# Side-chain edits in a minibinder for an ASCH domain protein

The target is an ASCH domain-containing protein from Actinomycetes.

Target sequence: MTDLPIVEFAYPGPLRDTLVAAVLSGAKTSTASLLAQYTDEELPRVGERGAVVNSTGAVVGVIETTAVDVVALSDVPLQHALDEGEGYTDVAQWRAGHERFWQSVEVREELGNPNFTVNDDTQVVLERFELA

Starting binder sequence: IRINPERVFRKFAKRYDKSKELDEEGREEYRLKLFEDLVRVLLENEADAEGARIVAKRIGFSEEDVERVLEIYEELKSQ

Co-folded model of the target and the binder:
């Protein structure tokens, strides 16, 4: 029996289906999160594996972390944005989408800060991974 | 974007468990708000109706309450 942690890309539904398909095709090999979201968790580590689940909860693949970098939001490289597999063509487009999500009511409630905003110095965790 | 829904699931599960401590009338009012909050999060994150069912089950809602979440999902989606 595998004891791999479950990796959930978004909530079940069309968005998850799109992201999981991108992972399985190799089009999505990176993701980003806020460092602040790891207050009670360890950052991912190179070599960690996770079981990717689809919208029905079934395991459909295994990914292995190949790089973890913590960078300022202003330093996110173009290649990361491209490798998220979400159709971004430049960093500005990638950043606008991520700022909107990170400043949502959901994330602000998670962080316990109703006025949370991101700026150039905001620390983001960039993860790279590959199908195992 | 990395979205980690486990934190959200834990928050709603805790609220659902607290509702069990209320009398029938208070529980109904508390749960209506809880279900509406959950559905709004699901719609904002592009969950479909089957996804909403799966999430409500994973959080630990009774079969009756899962169906109530789906009813609210359809109602709010149509707005």
């Amino acid at each position: 029996m595998t004891d791999l942690p479950i990796v959930e890309f978004a909530y079940p539904g069309p968005l998850r289906d799109t992201l999981v398909a991108a992972v399985l095709s190799g089009a999505k090999t990176s993701t980003a999160s806020l460092l602040a979201q790891y207050t009670d968790e360890e950052l991912p580590r190179v070599g960690e594996r996770g079981a990717v689940v689809n919208s029905t909860g079934a395991v459909v693949g295994v990914i292995e972390t190949t790089a973890v970098d913590v960078v300022a939001l202003s330093d996110v490289p173009l290649q990361h944005a491209l490798d998220e597999g979400e159709g971004y063509t430049d960093v500005a487009q990638w950043r606008a989408g991520h700022e909107r999500f990170w400043q949502s009511v959901e994330v602000r409630e998670e962080l316990g800060n109703p006025n949370f905003t991101v700026n150039d110095d905001t620390q983001v965790v960039l993860e790279r991974f590959e199908l195992a | 974007i990395r979205i980690n829904p486990e934190r959200v699931f834990r928050k709603f599960a805790k609220r659902y468990d607290k509702s069990k401590e209320l009398d029938e009338e208070g529980r109904e009012e508390y749960r209506l708000k809880l279900f509406e909050d959950l559905v709004r999060v699901l719609l904002e994150n592009e969950a479909d109706a089957e996804g909403a069912r799966i999430v409500a089950k994973r959080i630990g809602f009774s079969e009756e309450d899962v169906e109530r979440v789906l009813e609210i999902y359809e109602e709010l989606k149509s707005q």

The structures and binding effects described here, however plausible, are computed and not measured.

## N4S and R7M

Binder N4, in the N-terminal loop, has no stable partner. R7, in helix 1, hydrogen-bonds to the backbone of target Q37 and forms salt bridges with target E41 and E110. The candidate scores below the starting design, which remains the current lead. It cannot be placed reliably on the target, possibly because methionine has no charge to offer these acids.

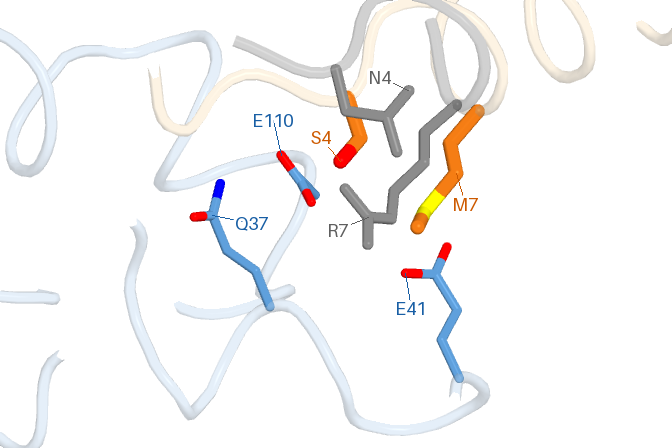
R7M and N4S laid onto the earlier pose by target Q37, E41 and E110, with old side chains gray, new ones orange and target residues blue. Throughout, dashed lines are the polar contacts of just the one model drawn; the text counts only contacts that most of the models share.

## L42I and I54A

L42 in binder helix 2 rests against target Y11, while I54 in helix 3 grazes target P12 and S55. The predicted effect is neutral, and neither edit is kept. I42 loses the tyrosine contact and A54 settles against P12, changes that may offset each other.

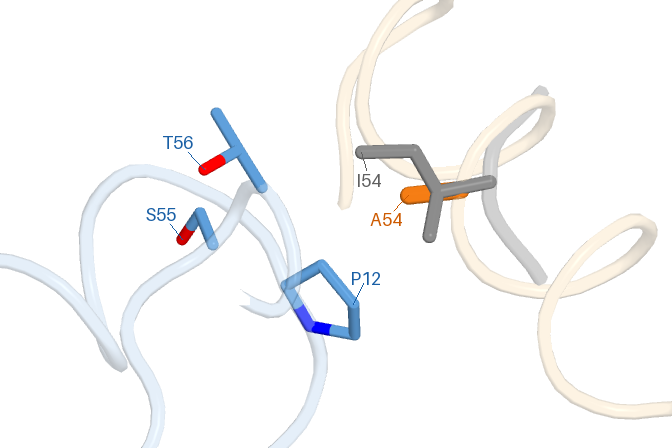
I54A beside target P12, S55 and T56.

## E44R and E46Q

Binder E44, in helix 2, makes no lasting contact, and E46, in the following loop, lies against target L15. This candidate scores about level with the current lead and is set aside. R44 gains salt bridges to target E106 and E109, but Q46 leaves L15, so added ion pairs need not bring a net gain.

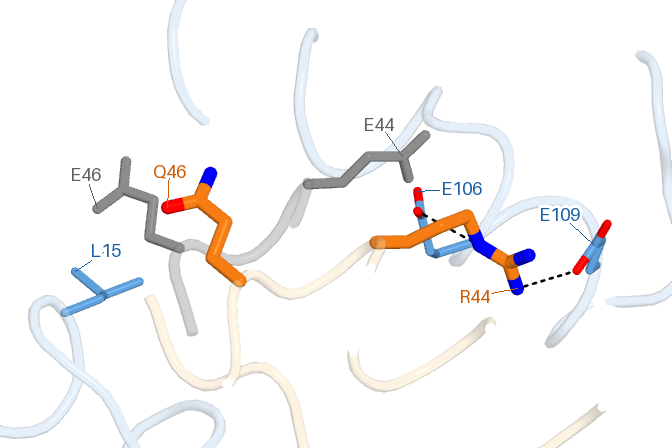
E44R and E46Q with target L15, E106 and E109.

## I1M and K11I

The binder's terminal I1 touches target H98 and F101, its backbone hydrogen-bonding to target E84 and E86. K11 in helix 1 only brushes target E109 and E110. The predicted effect is positive, and both edits are kept. M1 retains F101 and E86, while I11 lies against E109 and E110. Closer packing may help, though neither edit is tested alone.

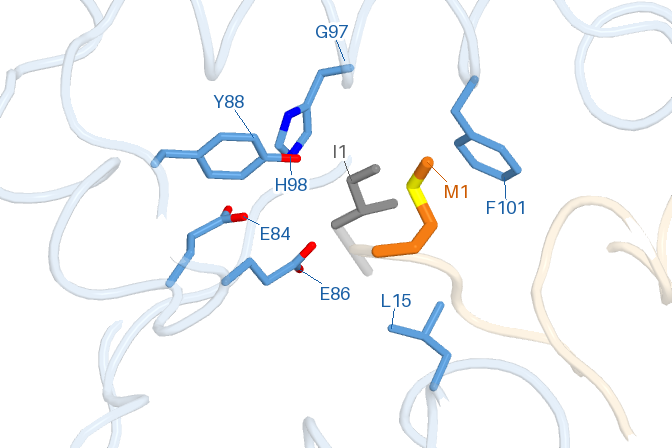
I1M among target E84, E86, H98 and F101.

## E46D and R58G

Binder loop residue E46 contacts target P14 and L15, and R58 in helix 3 pairs with target E8. The candidate scores far below the current lead. No dependable bound arrangement emerges. Aspartate shortens the loop side chain, while glycine removes a salt bridge and may loosen the helix, so either could be responsible.

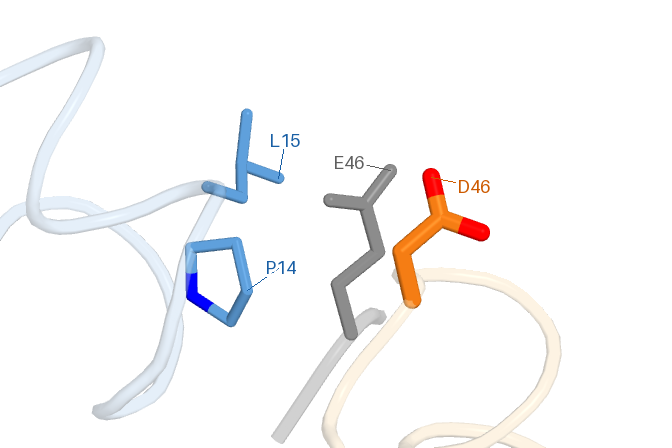
E46D near target P14 and L15.

## V41I

V41 in binder helix 2 sits against target Y11 and E106. With isoleucine there, the candidate scores above the current lead and replaces it. The partners are unchanged, suggesting that the extra carbon fills the space better. Binder M1 and R2 also gain backbone hydrogen bonds, to target H98 and A32 respectively.

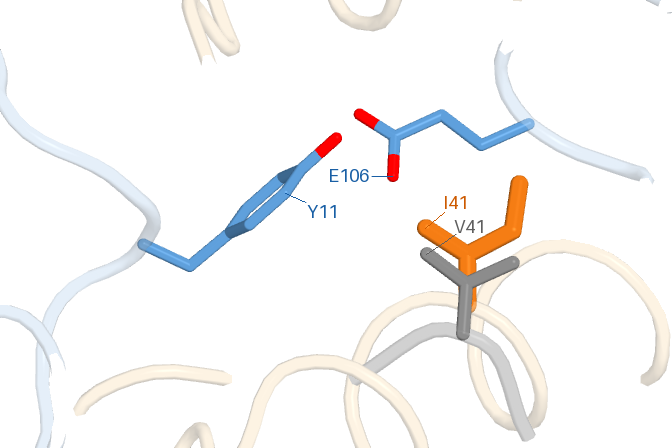
V41I against target Y11 and E106.

## R7K and F12Y

In binder helix 1, R7 engages target Q37, E41 and E110, whereas F12 has no regular partner. The pair has a positive predicted effect and is carried forward. K7 preserves the hydrogen bond and salt bridges, and Y12 hydrogen-bonds to target E109. The added hydroxyl is a plausible contributor, but its share cannot be separated from the lysine's.

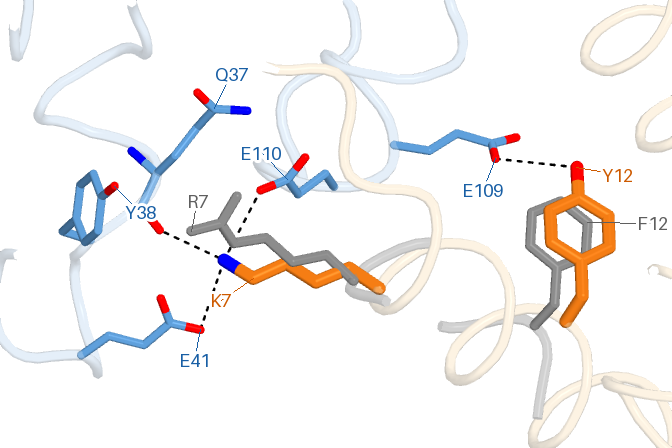
R7K and F12Y with target Q37, E41, E109 and E110.

## F9Y and R58K

F9 in binder helix 1 leans on target Y11, and R58 in helix 3 forms a salt bridge with target E8. Scoring above the current lead, this candidate takes its place. Y9 now hydrogen-bonds to E8, K58 maintains the bridge, and binder V8 meets target Y11. A hydroxyl and a positive charge together probably suit the carboxylate.

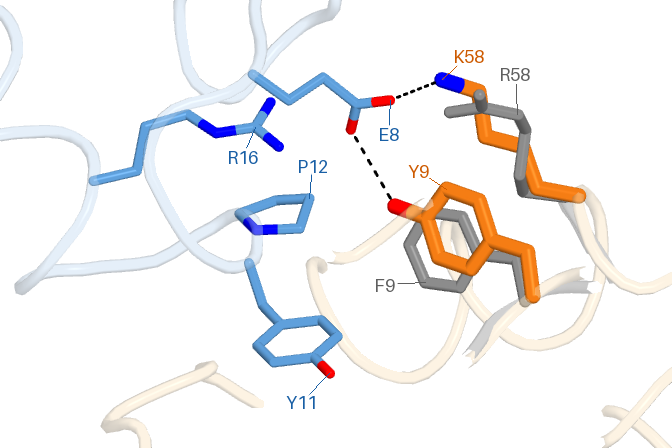
F9Y and R58K around target E8 and Y11.

## I3S and I41V

I3 in the binder's N-terminal loop nestles among target A10, Y11 and F101, and I41 in helix 2 meets target Y11 and E106. The predicted effect is strongly negative. V41 keeps its partners, but S3 only skims the site, and binder R2 loses hydrogen bonds to target E8, T31 and A32. Serine probably leaves a hydrophobic hollow underfilled, while valine undoes an earlier gain.

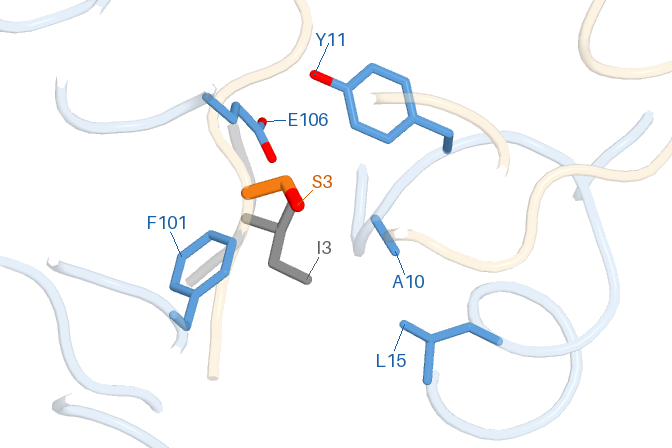
I3S among target A10, Y11 and F101.

## Y12L and I41L

Binder Y12 hydrogen-bonds from helix 1 to target E109, and I41 contacts target Y11 and E106 from helix 2. The candidate scores far below the current lead. L12 has no lasting contact, L41 retains its neighbors, and the binder's N-terminus loses some hydrogen bonds. Both the missing hydroxyl and the shifted branching at position 41 may matter.

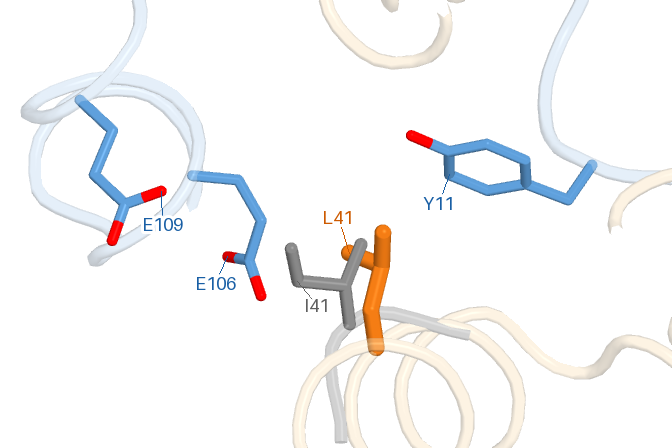
I41L beside target Y11, E106 and E109.

## I41V and E46H

Binder I41 adjoins target Y11 and E106, and loop residue E46 touches target L15. Together the edits have a large negative predicted effect. Both new residues keep those partners, although binder P5 leaves target A10 and binder V8 leaves target Y11. The smaller valine probably contributes, but the direct contacts do not explain the size of the drop.

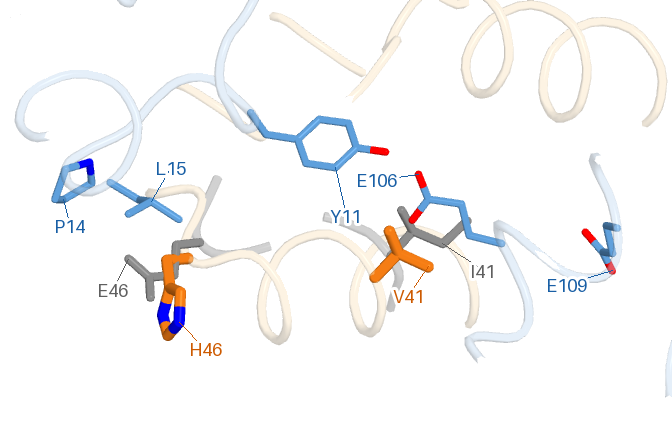
E46H and I41V with target Y11, L15 and E106.

## R2Y and L42I

Binder loop residue R2 runs along the target strand at T31 and A32 and hydrogen-bonds to the backbone of target E8. L42 in helix 2 touches target Y11. This candidate scores below the current lead. Y2 preserves the strand's backbone pairing but lacks the E8 bond, and I42 again loses Y11. Since L42I appeared in a neutral pair, R2Y is the likelier cause, though this is unproven.

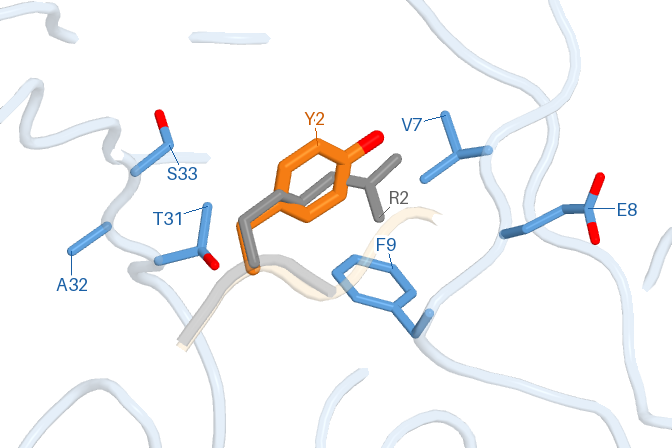
R2Y alongside target E8, T31, A32 and S33.

## M1P and K58R

Binder M1 rests on target H98 and F101, with backbone hydrogen bonds to target E84, E86 and H98. K58 in helix 3 pairs with target E8. The predicted effect is negligible, so the current lead stands. P1 keeps the ring contacts without the hydrogen bonds, and R58 keeps the salt bridge. Nonpolar fit may count for more at the terminus than those bonds do.

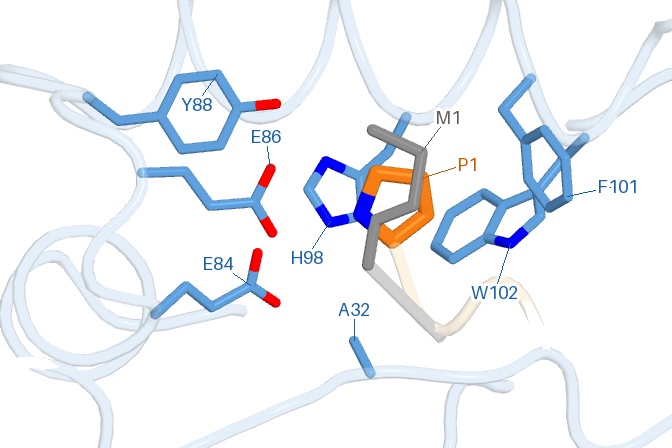
M1P near target E84, E86, H98 and F101.

## M1R

The binder's terminal methionine lies against target H98 and F101, close to target E84 and E86. Arginine in its place scores below the current lead. R1 adds a salt bridge to E86, yet binder R2, I11 and V55 lose contacts with target E8, E110 and P12, respectively. Accommodating the long, charged side chain may disturb the wider fit.

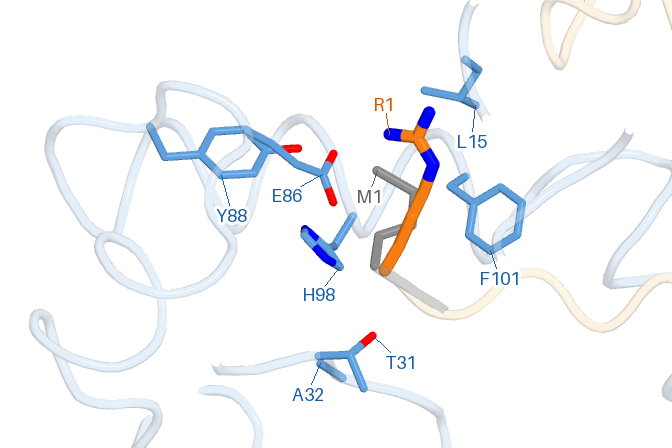
M1R among target T31, E86, H98 and F101.

## E46P

E46, between binder helices 2 and 3, contacts target L15. Proline has a strongly negative predicted effect. The binder no longer takes up a well-defined position, perhaps because proline restricts the backbone and removes its amide hydrogen, distorting the turn.

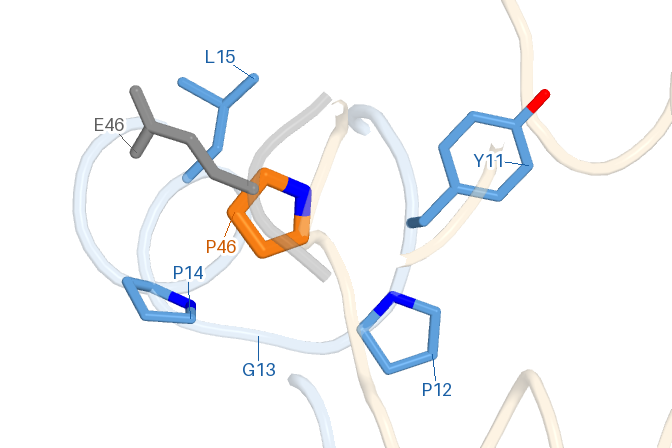
E46P laid onto the earlier pose beside target Y11 through L15.

## I41M and I54V

In binder helices 2 and 3, I41 meets target Y11 and E106, and I54 now rests on target P12. The result scores far below the current lead. M41 keeps its partners, V54 only grazes target P12 and S55, and the binder's N-terminal contacts rearrange. A flexible methionine may brace the interface less well, although the shorter valine could share the cost.

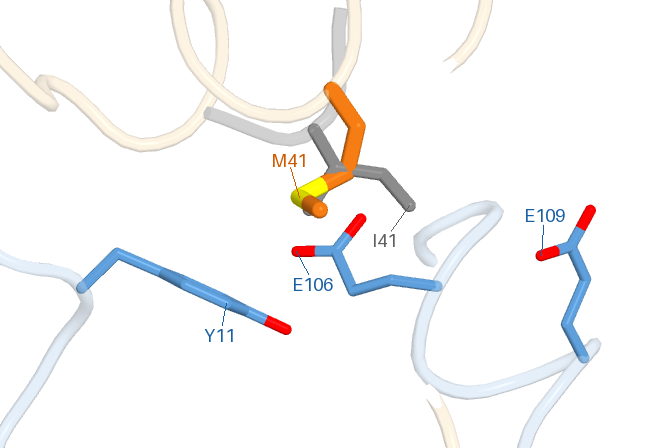
I41M with target Y11, E106 and E109.

## N45W and D48H

N45 in binder helix 2 touches target Y11 and hydrogen-bonds to target E106, while loop residue D48 lies against target G13 and P14. The candidate scores on a par with the current lead and is not adopted. W45 keeps its partners and reaches target F101, and H48 hydrogen-bonds to the backbone of target P12. The contacts do not show why these additions bring no gain.

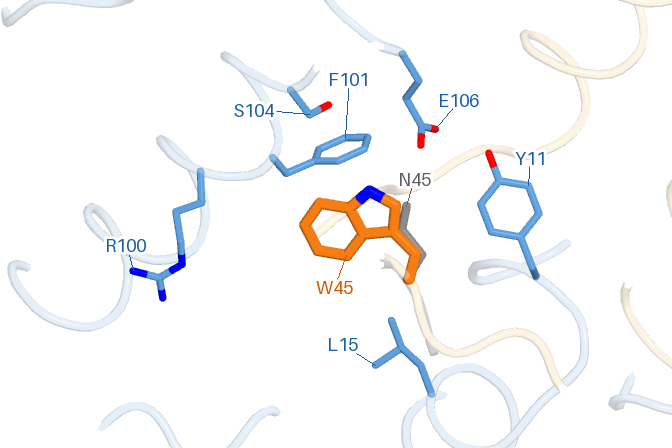
N45W near target Y11, F101 and E106.

## K7R and G51E

K7 in binder helix 1 engages target Q37, E41 and E110, and G51 in helix 3 lightly touches target P12. The predicted effect is large and negative. R7 retains the salt bridges, E51 presses against target P12 and S55, and binder R2 and Y9 lose their bonds to target E8. Earlier leads carried R7, so crowding by the glutamate is a reasonable but untested explanation.

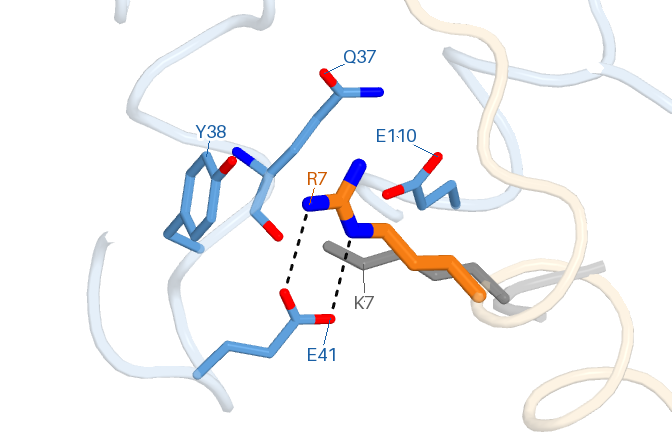
K7R beside target Q37, E41 and E110.

## E46Q

Binder loop residue E46 sits against target L15. Glutamine leaves the prediction essentially unchanged, and the current lead is retained. Q46 holds the same contact, which suggests that shape matters more here than charge.

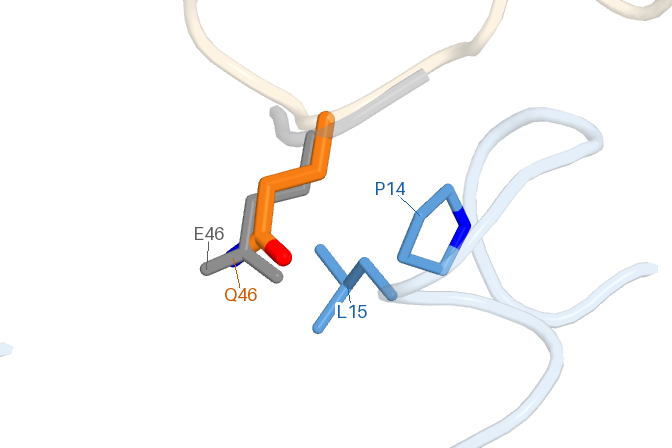
E46Q next to target P14 and L15.

## What the target asks of a binder

The best design carries I1M, R7K, F9Y, K11I, F12Y, V41I and R58K. It scores far above the start, and its interface is predicted with confidence.

Final binder sequence: MRINPEKVYRIYAKRYDKSKELDEEGREEYRLKLFEDLVRILLENEADAEGARIVAKKIGFSEEDVERVLEIYEELKSQ

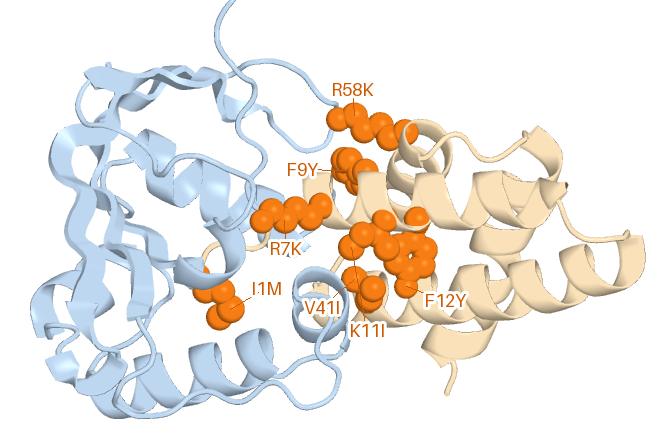
The final complex, with the target pale blue, the binder pale orange and side chains that differ from the start as orange spheres.

The predictions favor a closely fitted nonpolar center around target Y11 and F101, supplied by binder M1, I3, P5, V8, I41 and L42. Isoleucine at position 41 has the clearest support, since it outscores valine as a single edit. Beside this center, binder R2 pairs its backbone with the target strand, and binder I54 and V55 cover target P12.

The target's glutamates are best met by positive charges at binder positions 7 and 58, lysines in the best design, and by tyrosine hydroxyls at 9 and 12, though these preferences come from paired edits. Binder position 46 accepts glutamate or glutamine.

The predictions disfavor arginine at binder position 1 and proline at 46. Less certainly, they argue against a small polar residue at 3, leucine or methionine at 41, a bulky acid at 51, and loss of the positive charge at 2, 7 or 58.